The starting design is a 113-residue nanobody that sits against a mostly helical, methionine-rich patch of its target, an SCP2 domain-containing protein from a Chloroflexota bacterium.

Target: MAIPFPSEAWAKALKDVLNNDAEYAQIARNWEGDFVFAIEPDGSLARPVYMYLNLWHGQCLEAMELADPAEKKAAFTLAAPLSVMVRIVQGKLDAMQAMMTRQLKVSGSMVYMMKNVPTVLKFVKCTQKVESEFPVDSGQ

Starting nanobody: QVQLVESGGGLVQPGRSLRLSCAASGYTEDIVLMAWYRQAPGKQRELVASILITGKTAYADSVKGRFTISRDNGKNTVYLQMNSLKPEDTAVYYCNVDWSDYWGQGTQVTVSS

The predicted pose of the binder on its target:
């Protein structure tokens, strides 16, 4: 059954995908840094949605929706409009290119992220493994 | 101290070419991203092109196929080859490194018939 994106259920499904992917465990084995994904409103989203993922040494230790993103003080915040996030998860927009062009805005050490490209790419591939139901096709 | 020095701008006729360069100095660590932005009068500064230390590039749709970004990692220098220039390319061009808020003086490019 497809899982609505974005949602707490989706964040928890991603946690299960990450924790059951042996390749992610190996590639991300030295990764240290938790994330808040800030999905900004557009025409189909009335208010922002914040998803928290605690990524540490090849595992996702926590996954939840936050009412207030400041509660976690995550190492990284990744912010984009819903349409941009959907396109990344659908594989229609390269996440690296989105960061290079500031369509995906990063708070935290972008240099650290860019020096760990294999981890970032594998994480994005794991998001694409979640059987997702999207509210709007990013191909508009 | 860190410095960004843009050069190579000028006045050219439509259809002609210019090559911009920007030397970054004073940086103690590798520069991961180098980029060109432009700002036309009355408009917001916009991304033109960017290039990672690995050579991966990204371009604004308005310049794809006409502009080519490149970098020399040994010199911390980024270049923008601008071919088939149009009046719409008229702007002050700025280089930028590592997503920073630091901006140099820029170099003026004017494309006028």

Residues are numbered sequentially along each chain, not by an antibody scheme. The binder gathers around target M100: L33 from CDR1 and L52, K56 and A58 from CDR2 lie against it, while S50 hydrogen-bonds to its backbone. K56 also forms a salt bridge with target D94. Binder V32 rests on target V111 and M114, and framework L47 on target T101. From CDR3, W99 hydrogen-bonds to the backbone of target M99 and leans on R102, M110 and M114. All the structures and changes in binding described here are predicted by computation, and none was measured at the bench.

The first mutant, W99F, reduces predicted binding. Phenylalanine is smaller than tryptophan and lacks the ring NH that can donate a hydrogen bond to the backbone of target M99. Either difference could matter, but the mutant cannot be placed reliably on the target, so its contacts are unknown. The starting design remains the running best.

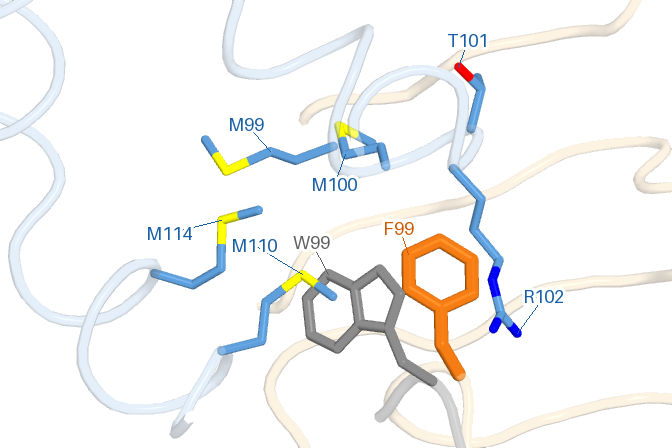
W99F overlaid on the earlier pose, with the old side chain gray, the new one orange, and target M99, M100, R102, M110 and M114 blue. Each close-up shows one of several predicted models, with close polar atoms joined by dashes; the text goes by what most predictions agree on, which may be fewer bonds.

Pairing I51D with D98I brings a large predicted loss. Binder I51 only grazes target M100, and D98 only grazes target V111, so their contacts do not explain it, and the mutant has no dependable pose. Position 51 usually faces a nanobody's core, where a charge could unsettle CDR2, but the two mutations are not separated.

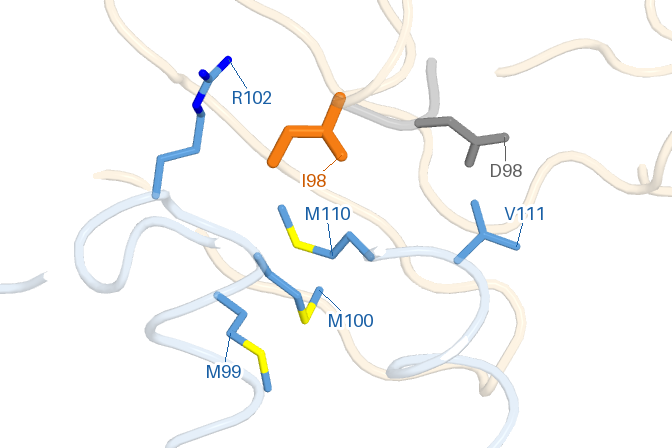
D98I overlaid on the earlier pose, near target M99, M100, R102, M110 and V111.

With L52V and K56L together, predicted binding is reduced. Both original side chains touch target M100. Valine shortens the reach of position 52, and leucine at 56 cannot keep the salt bridge to target D94. The mutant's placement is uncertain, and this pair alone does not say which change is costly.

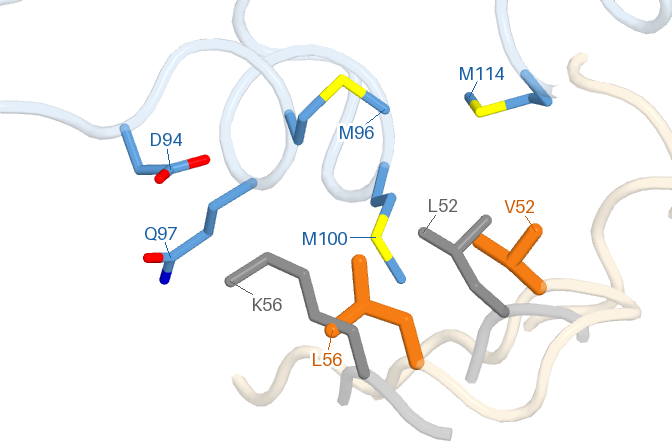
L52V and K56L beside target D94, M96, Q97, M100 and M114.

K56L alone gives a predicted gain and becomes the running best. The salt bridge to target D94 goes, while the leucine keeps the contact with M100. A nonpolar neighbor for that methionine seems to be worth more than the charge pair, perhaps because salt bridges near solvent often contribute little. The comparison also points to L52V as the harmful half of the previous mutant.

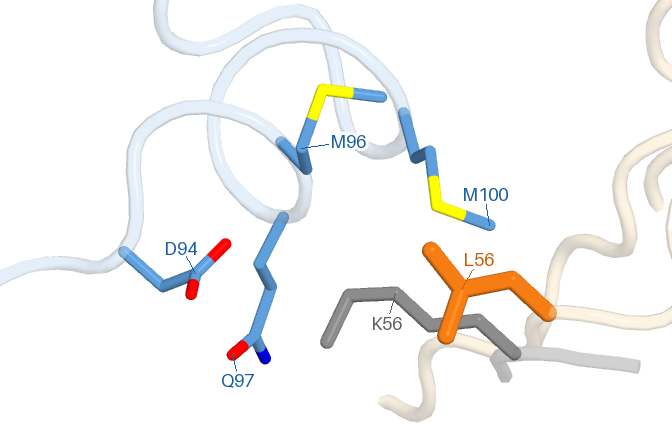
K56L with target D94, M96, Q97 and M100.

Adding D30E and W99F improves predicted binding, and both are carried forward. Binder D30 has no steady partner, whereas E30 just reaches target V111. F99 gives up the tryptophan's hydrogen bonds to target M99 and R102 and lies against M100, R102 and M110. Elsewhere, binder T57 gains a backbone hydrogen bond to target Q97, binder L33 eases off M100, and binder Y37 and N96 lose hydrogen bonds to R102. Since W99F alone is unfavorable in the starting design, its effect may depend on L56 or E30, or D30E may outweigh its cost.

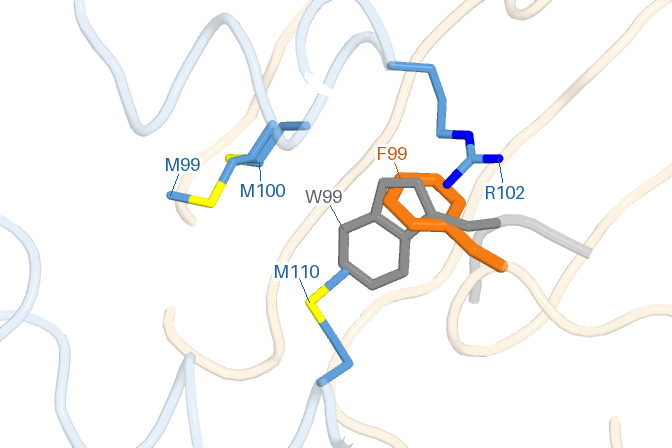
W99F among target M99, M100, R102 and M110.

Next come L56K and Y59H, and predicted binding is sharply reduced. The lysine replaces a leucine that rests on target M100, undoing an earlier favorable mutation, which plausibly accounts for some of the loss. Binder Y59 only brushes target T101, but with no trustworthy model of this complex, a cost from the histidine cannot be excluded.

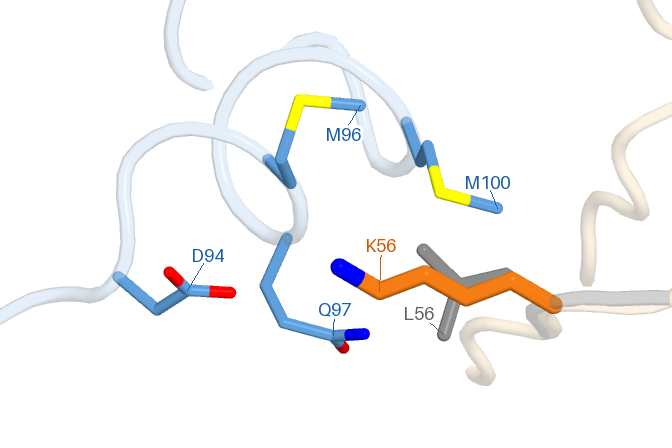
L56K overlaid on the earlier pose, with target D94, M96, Q97 and M100.

L33I with D98N produces a large predicted gain, making this the running best. Where binder L33 only skims target M100, I33 sits firmly against it. N98 removes a negative charge next to a nonpolar surface and lightly touches target M110 as well as V111. CDR1 also engages more widely, with E29 settling on target V111 and E30 forming a salt bridge with target K115. A better fit from the branched isoleucine and easier burial of a neutral amide are both reasonable explanations, though neither mutation is tested alone.

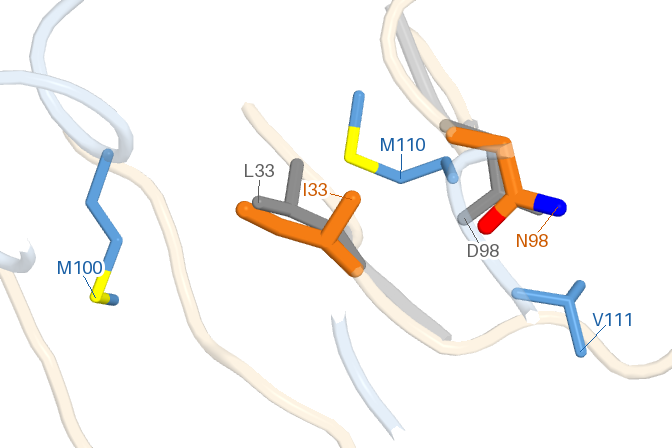
L33I and D98N with target M100, M110 and V111.

For S50N with T57S, the result is a large predicted loss. Binder N50 keeps the hydrogen bond to the backbone of target M100 and now presses against that residue, while S57 keeps the backbone bond to target Q97. However, binder I33 loses its contact with M100, E29 with V111, and V32 with M110. New contacts from binder V32, L56 and N98, to target K115, M96 and V111 respectively, apparently do not compensate. The larger asparagine may crowd M100 and displace CDR1, although T57S could contribute.

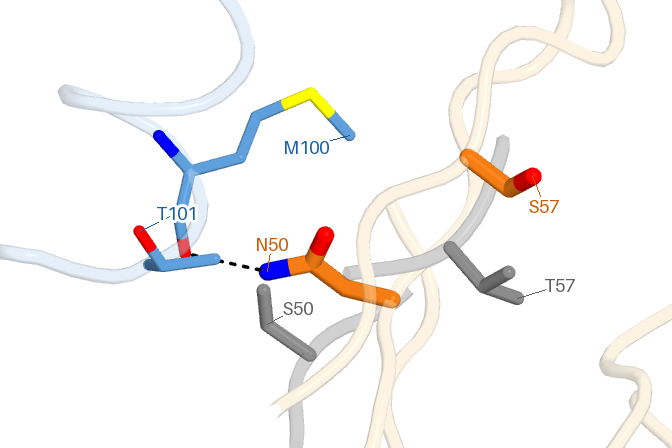
S50N and T57S with target M100 and T101.

L56P greatly reduces predicted binding. Leucine lies well against target M100, whereas proline hardly reaches it. Proline also constrains the backbone, so the cost probably combines lost nonpolar contact with some strain in CDR2.

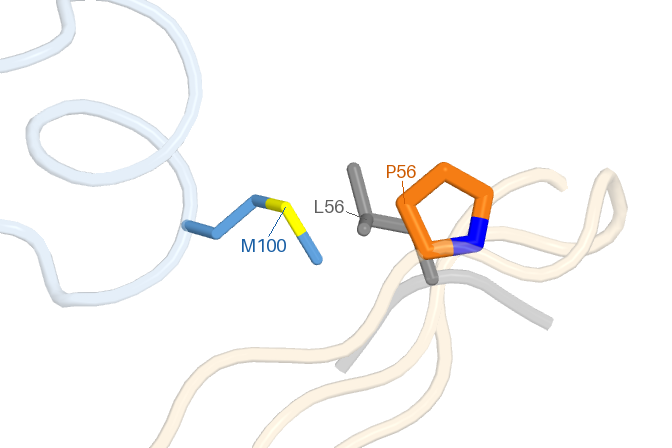
L56P next to target M100.

Combining V32M and L56F leads to a large predicted loss. In the running best, binder V32 fits against target M110, V111 and M114, and L56 against M100. Both replacements are hydrophobic but bigger, and the mutant finds no well-defined position on the target. Overfilling at one site or both is a plausible reading.

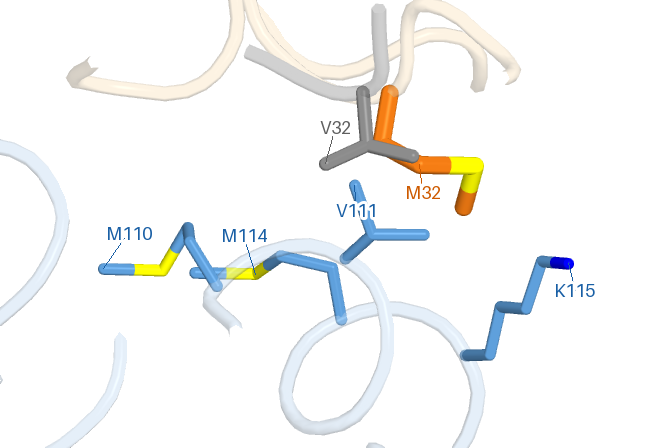
V32M with target M110, V111, M114 and K115.

Predicted binding is also much reduced by V32A with S50A. Binder A32 still touches target V111 and M114 but no longer reaches M110, and binder E29 comes away from V111. Without a hydroxyl, A50 loses the hydrogen bond to the backbone of target M100 and keeps only a glancing contact. Each mutation removes an interaction, so they may share the cost.

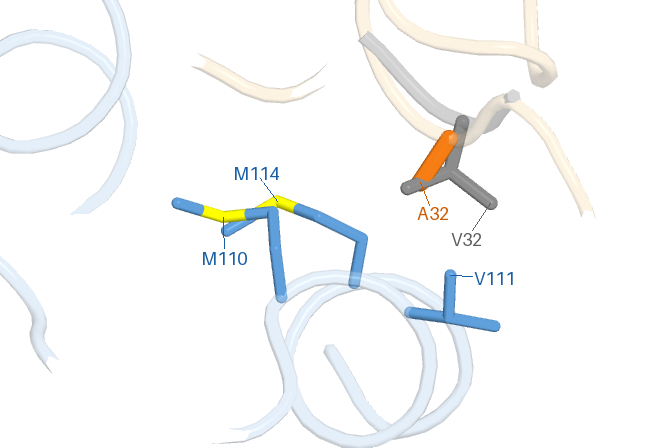
V32A with target M110, V111 and M114.

The mutant carrying L52V and F99I shows a large predicted loss. Binder L52 spans target M100 and M114, and F99 spans M100, R102 and M110. The smaller, beta-branched replacements probably cannot cover the same ground, though no reliable pose is available to check. The result agrees with the earlier evidence against L52V but leaves the share of F99I open.

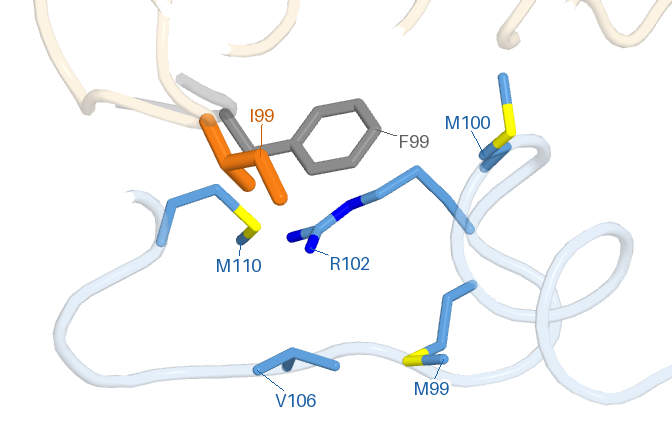
F99I overlaid on the earlier pose, with target M99, M100, R102, V106 and M110.

F99G, on its own, strongly reduces predicted binding. Glycine removes the whole ring that contacts target M100, R102 and M110, and it makes CDR3 more flexible. The binder's position becomes uncertain, which suggests that this side chain is one of its anchors.

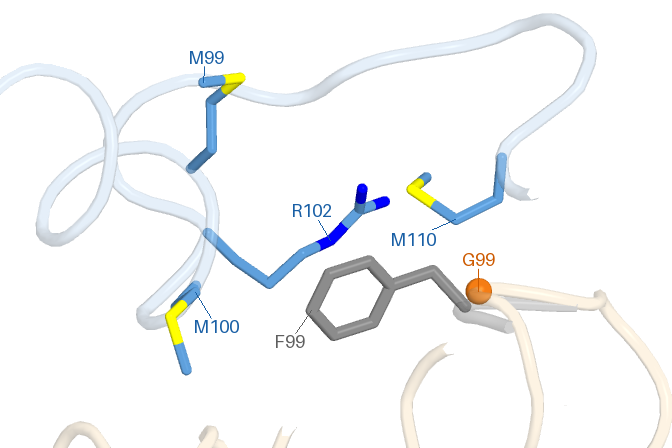
F99G overlaid on the earlier pose, with target M99, M100, R102 and M110.

Y59F together with F99Y gives a large predicted loss. Binder F59 stays at the margin, just touching target Q97 and T101. Y99 keeps the phenylalanine's partners and adds a hydrogen bond to the backbone of target M100, so the contacts offer no clear explanation. Burying the new hydroxyl may cost more than its bond returns, or the hydroxyl of Y59 may matter within the nanobody itself.

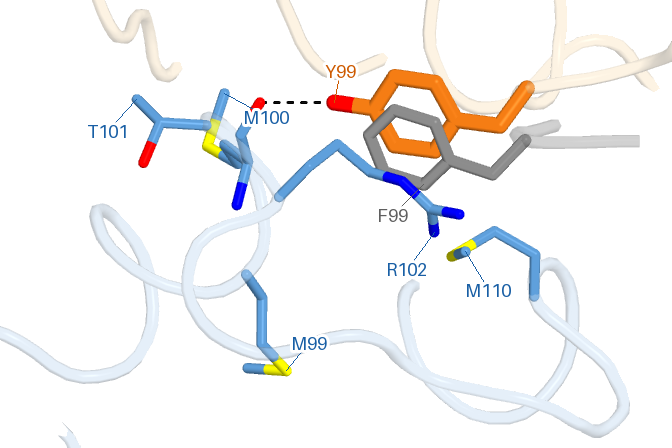
F99Y with target M99, M100, T101, R102 and M110.

With L52W, predicted binding is greatly reduced. The binder's leucine fits against both target M100 and M114, and the tryptophan mutant has no convincing pose. Given that the smaller valine is also unfavorable, this site seems to select for leucine's size and shape more than for hydrophobicity alone.

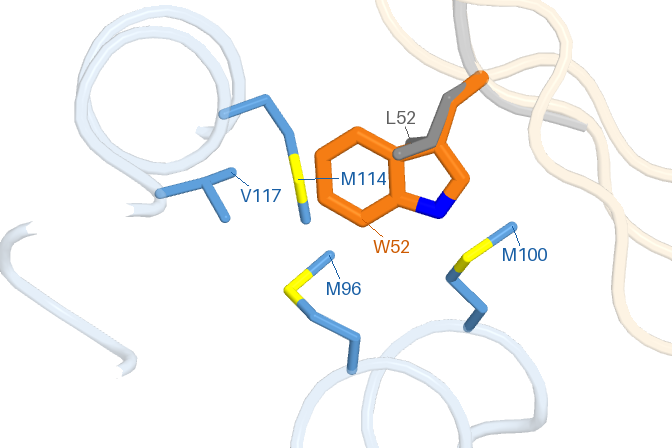
L52W overlaid on the earlier pose, with target M96, M100, M114 and V117.

V32Q plus S50A results in a large predicted loss. Glutamine brings a longer, polar side chain to the nonpolar cluster of target M110, V111 and M114, and alanine again removes the hydroxyl that bonds to the M100 backbone. The new arrangement is too uncertain to interpret. Because S50A accompanies both V32A and V32Q, it could explain much of either loss.

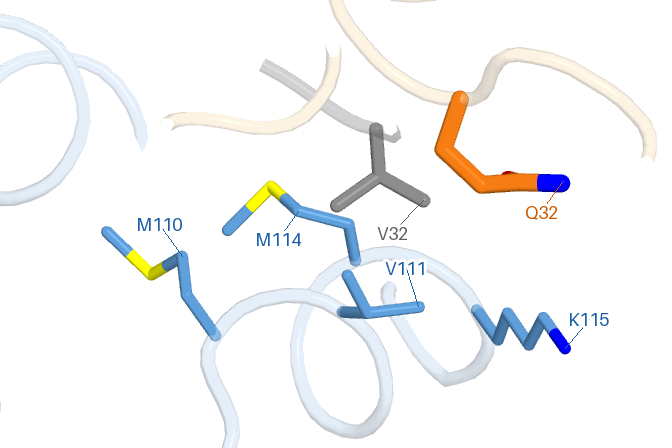
V32Q with target M110, V111, M114 and K115.

T57V with N98D reduces predicted binding. Binder V57 keeps the backbone hydrogen bond to target Q97, while D98 loses the light contacts that asparagine makes with target M110 and V111. Binder L56 picks up target M96, but E29 leaves V111 and V32 leaves M110. This fits the idea that a negative charge at 98 is unwelcome beside the nonpolar patch, although a cost from T57V is also possible.

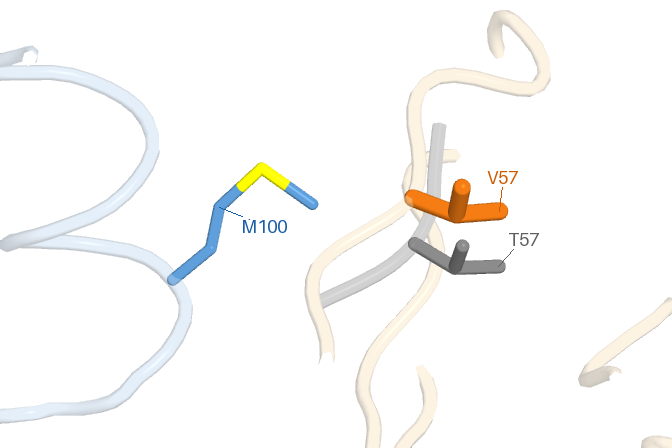
T57V with target M100.

The best design overall is the one reached with L33I and D98N. It carries D30E, L33I, K56L, D98N and W99F, shows a large predicted gain over the start, and has a confidently modelled interface.

Final nanobody: QVQLVESGGGLVQPGRSLRLSCAASGYTEEIVIMAWYRQAPGKQRELVASILITGLTAYADSVKGRFTISRDNGKNTVYLQMNSLKPEDTAVYYCNVNFSDYWGQGTQVTVSS

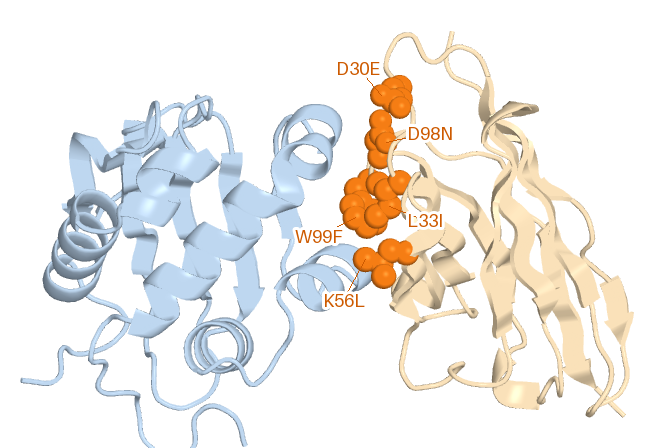
The final complex, with the target pale blue, the binder pale orange, and the side chains that differ from the start as orange spheres.

Against this target, the predictions favor a close-fitting nonpolar collar around M100, built from binder I33, L52, L56, A58 and F99. Leucine is preferred at 52 over both valine and tryptophan, and at 56 over proline and over lysine, despite the lysine's salt bridge. Position 99 appears to need a ring that reaches target R102 and M110, with phenylalanine serving in the final context. A second nonpolar patch, target M110, V111 and M114, is met by a compact valine at binder 32, with a neutral residue apparently preferred nearby at 98. Framework L47 covers target T101.

The favored polar contacts are a small hydroxyl at binder 50 for the backbone of target M100, a backbone hydrogen bond from binder 57 to target Q97, and a glutamate at binder 30 for target K115, with binder E29 resting on target V111. The predictions argue against resizing the residues that already fit the two patches or stripping away the ring at 99. More tentatively, since the evidence comes from paired mutations, they disfavor replacing S50 or Y59, placing a negative charge at 51 or 98, and adding a hydroxyl at 99.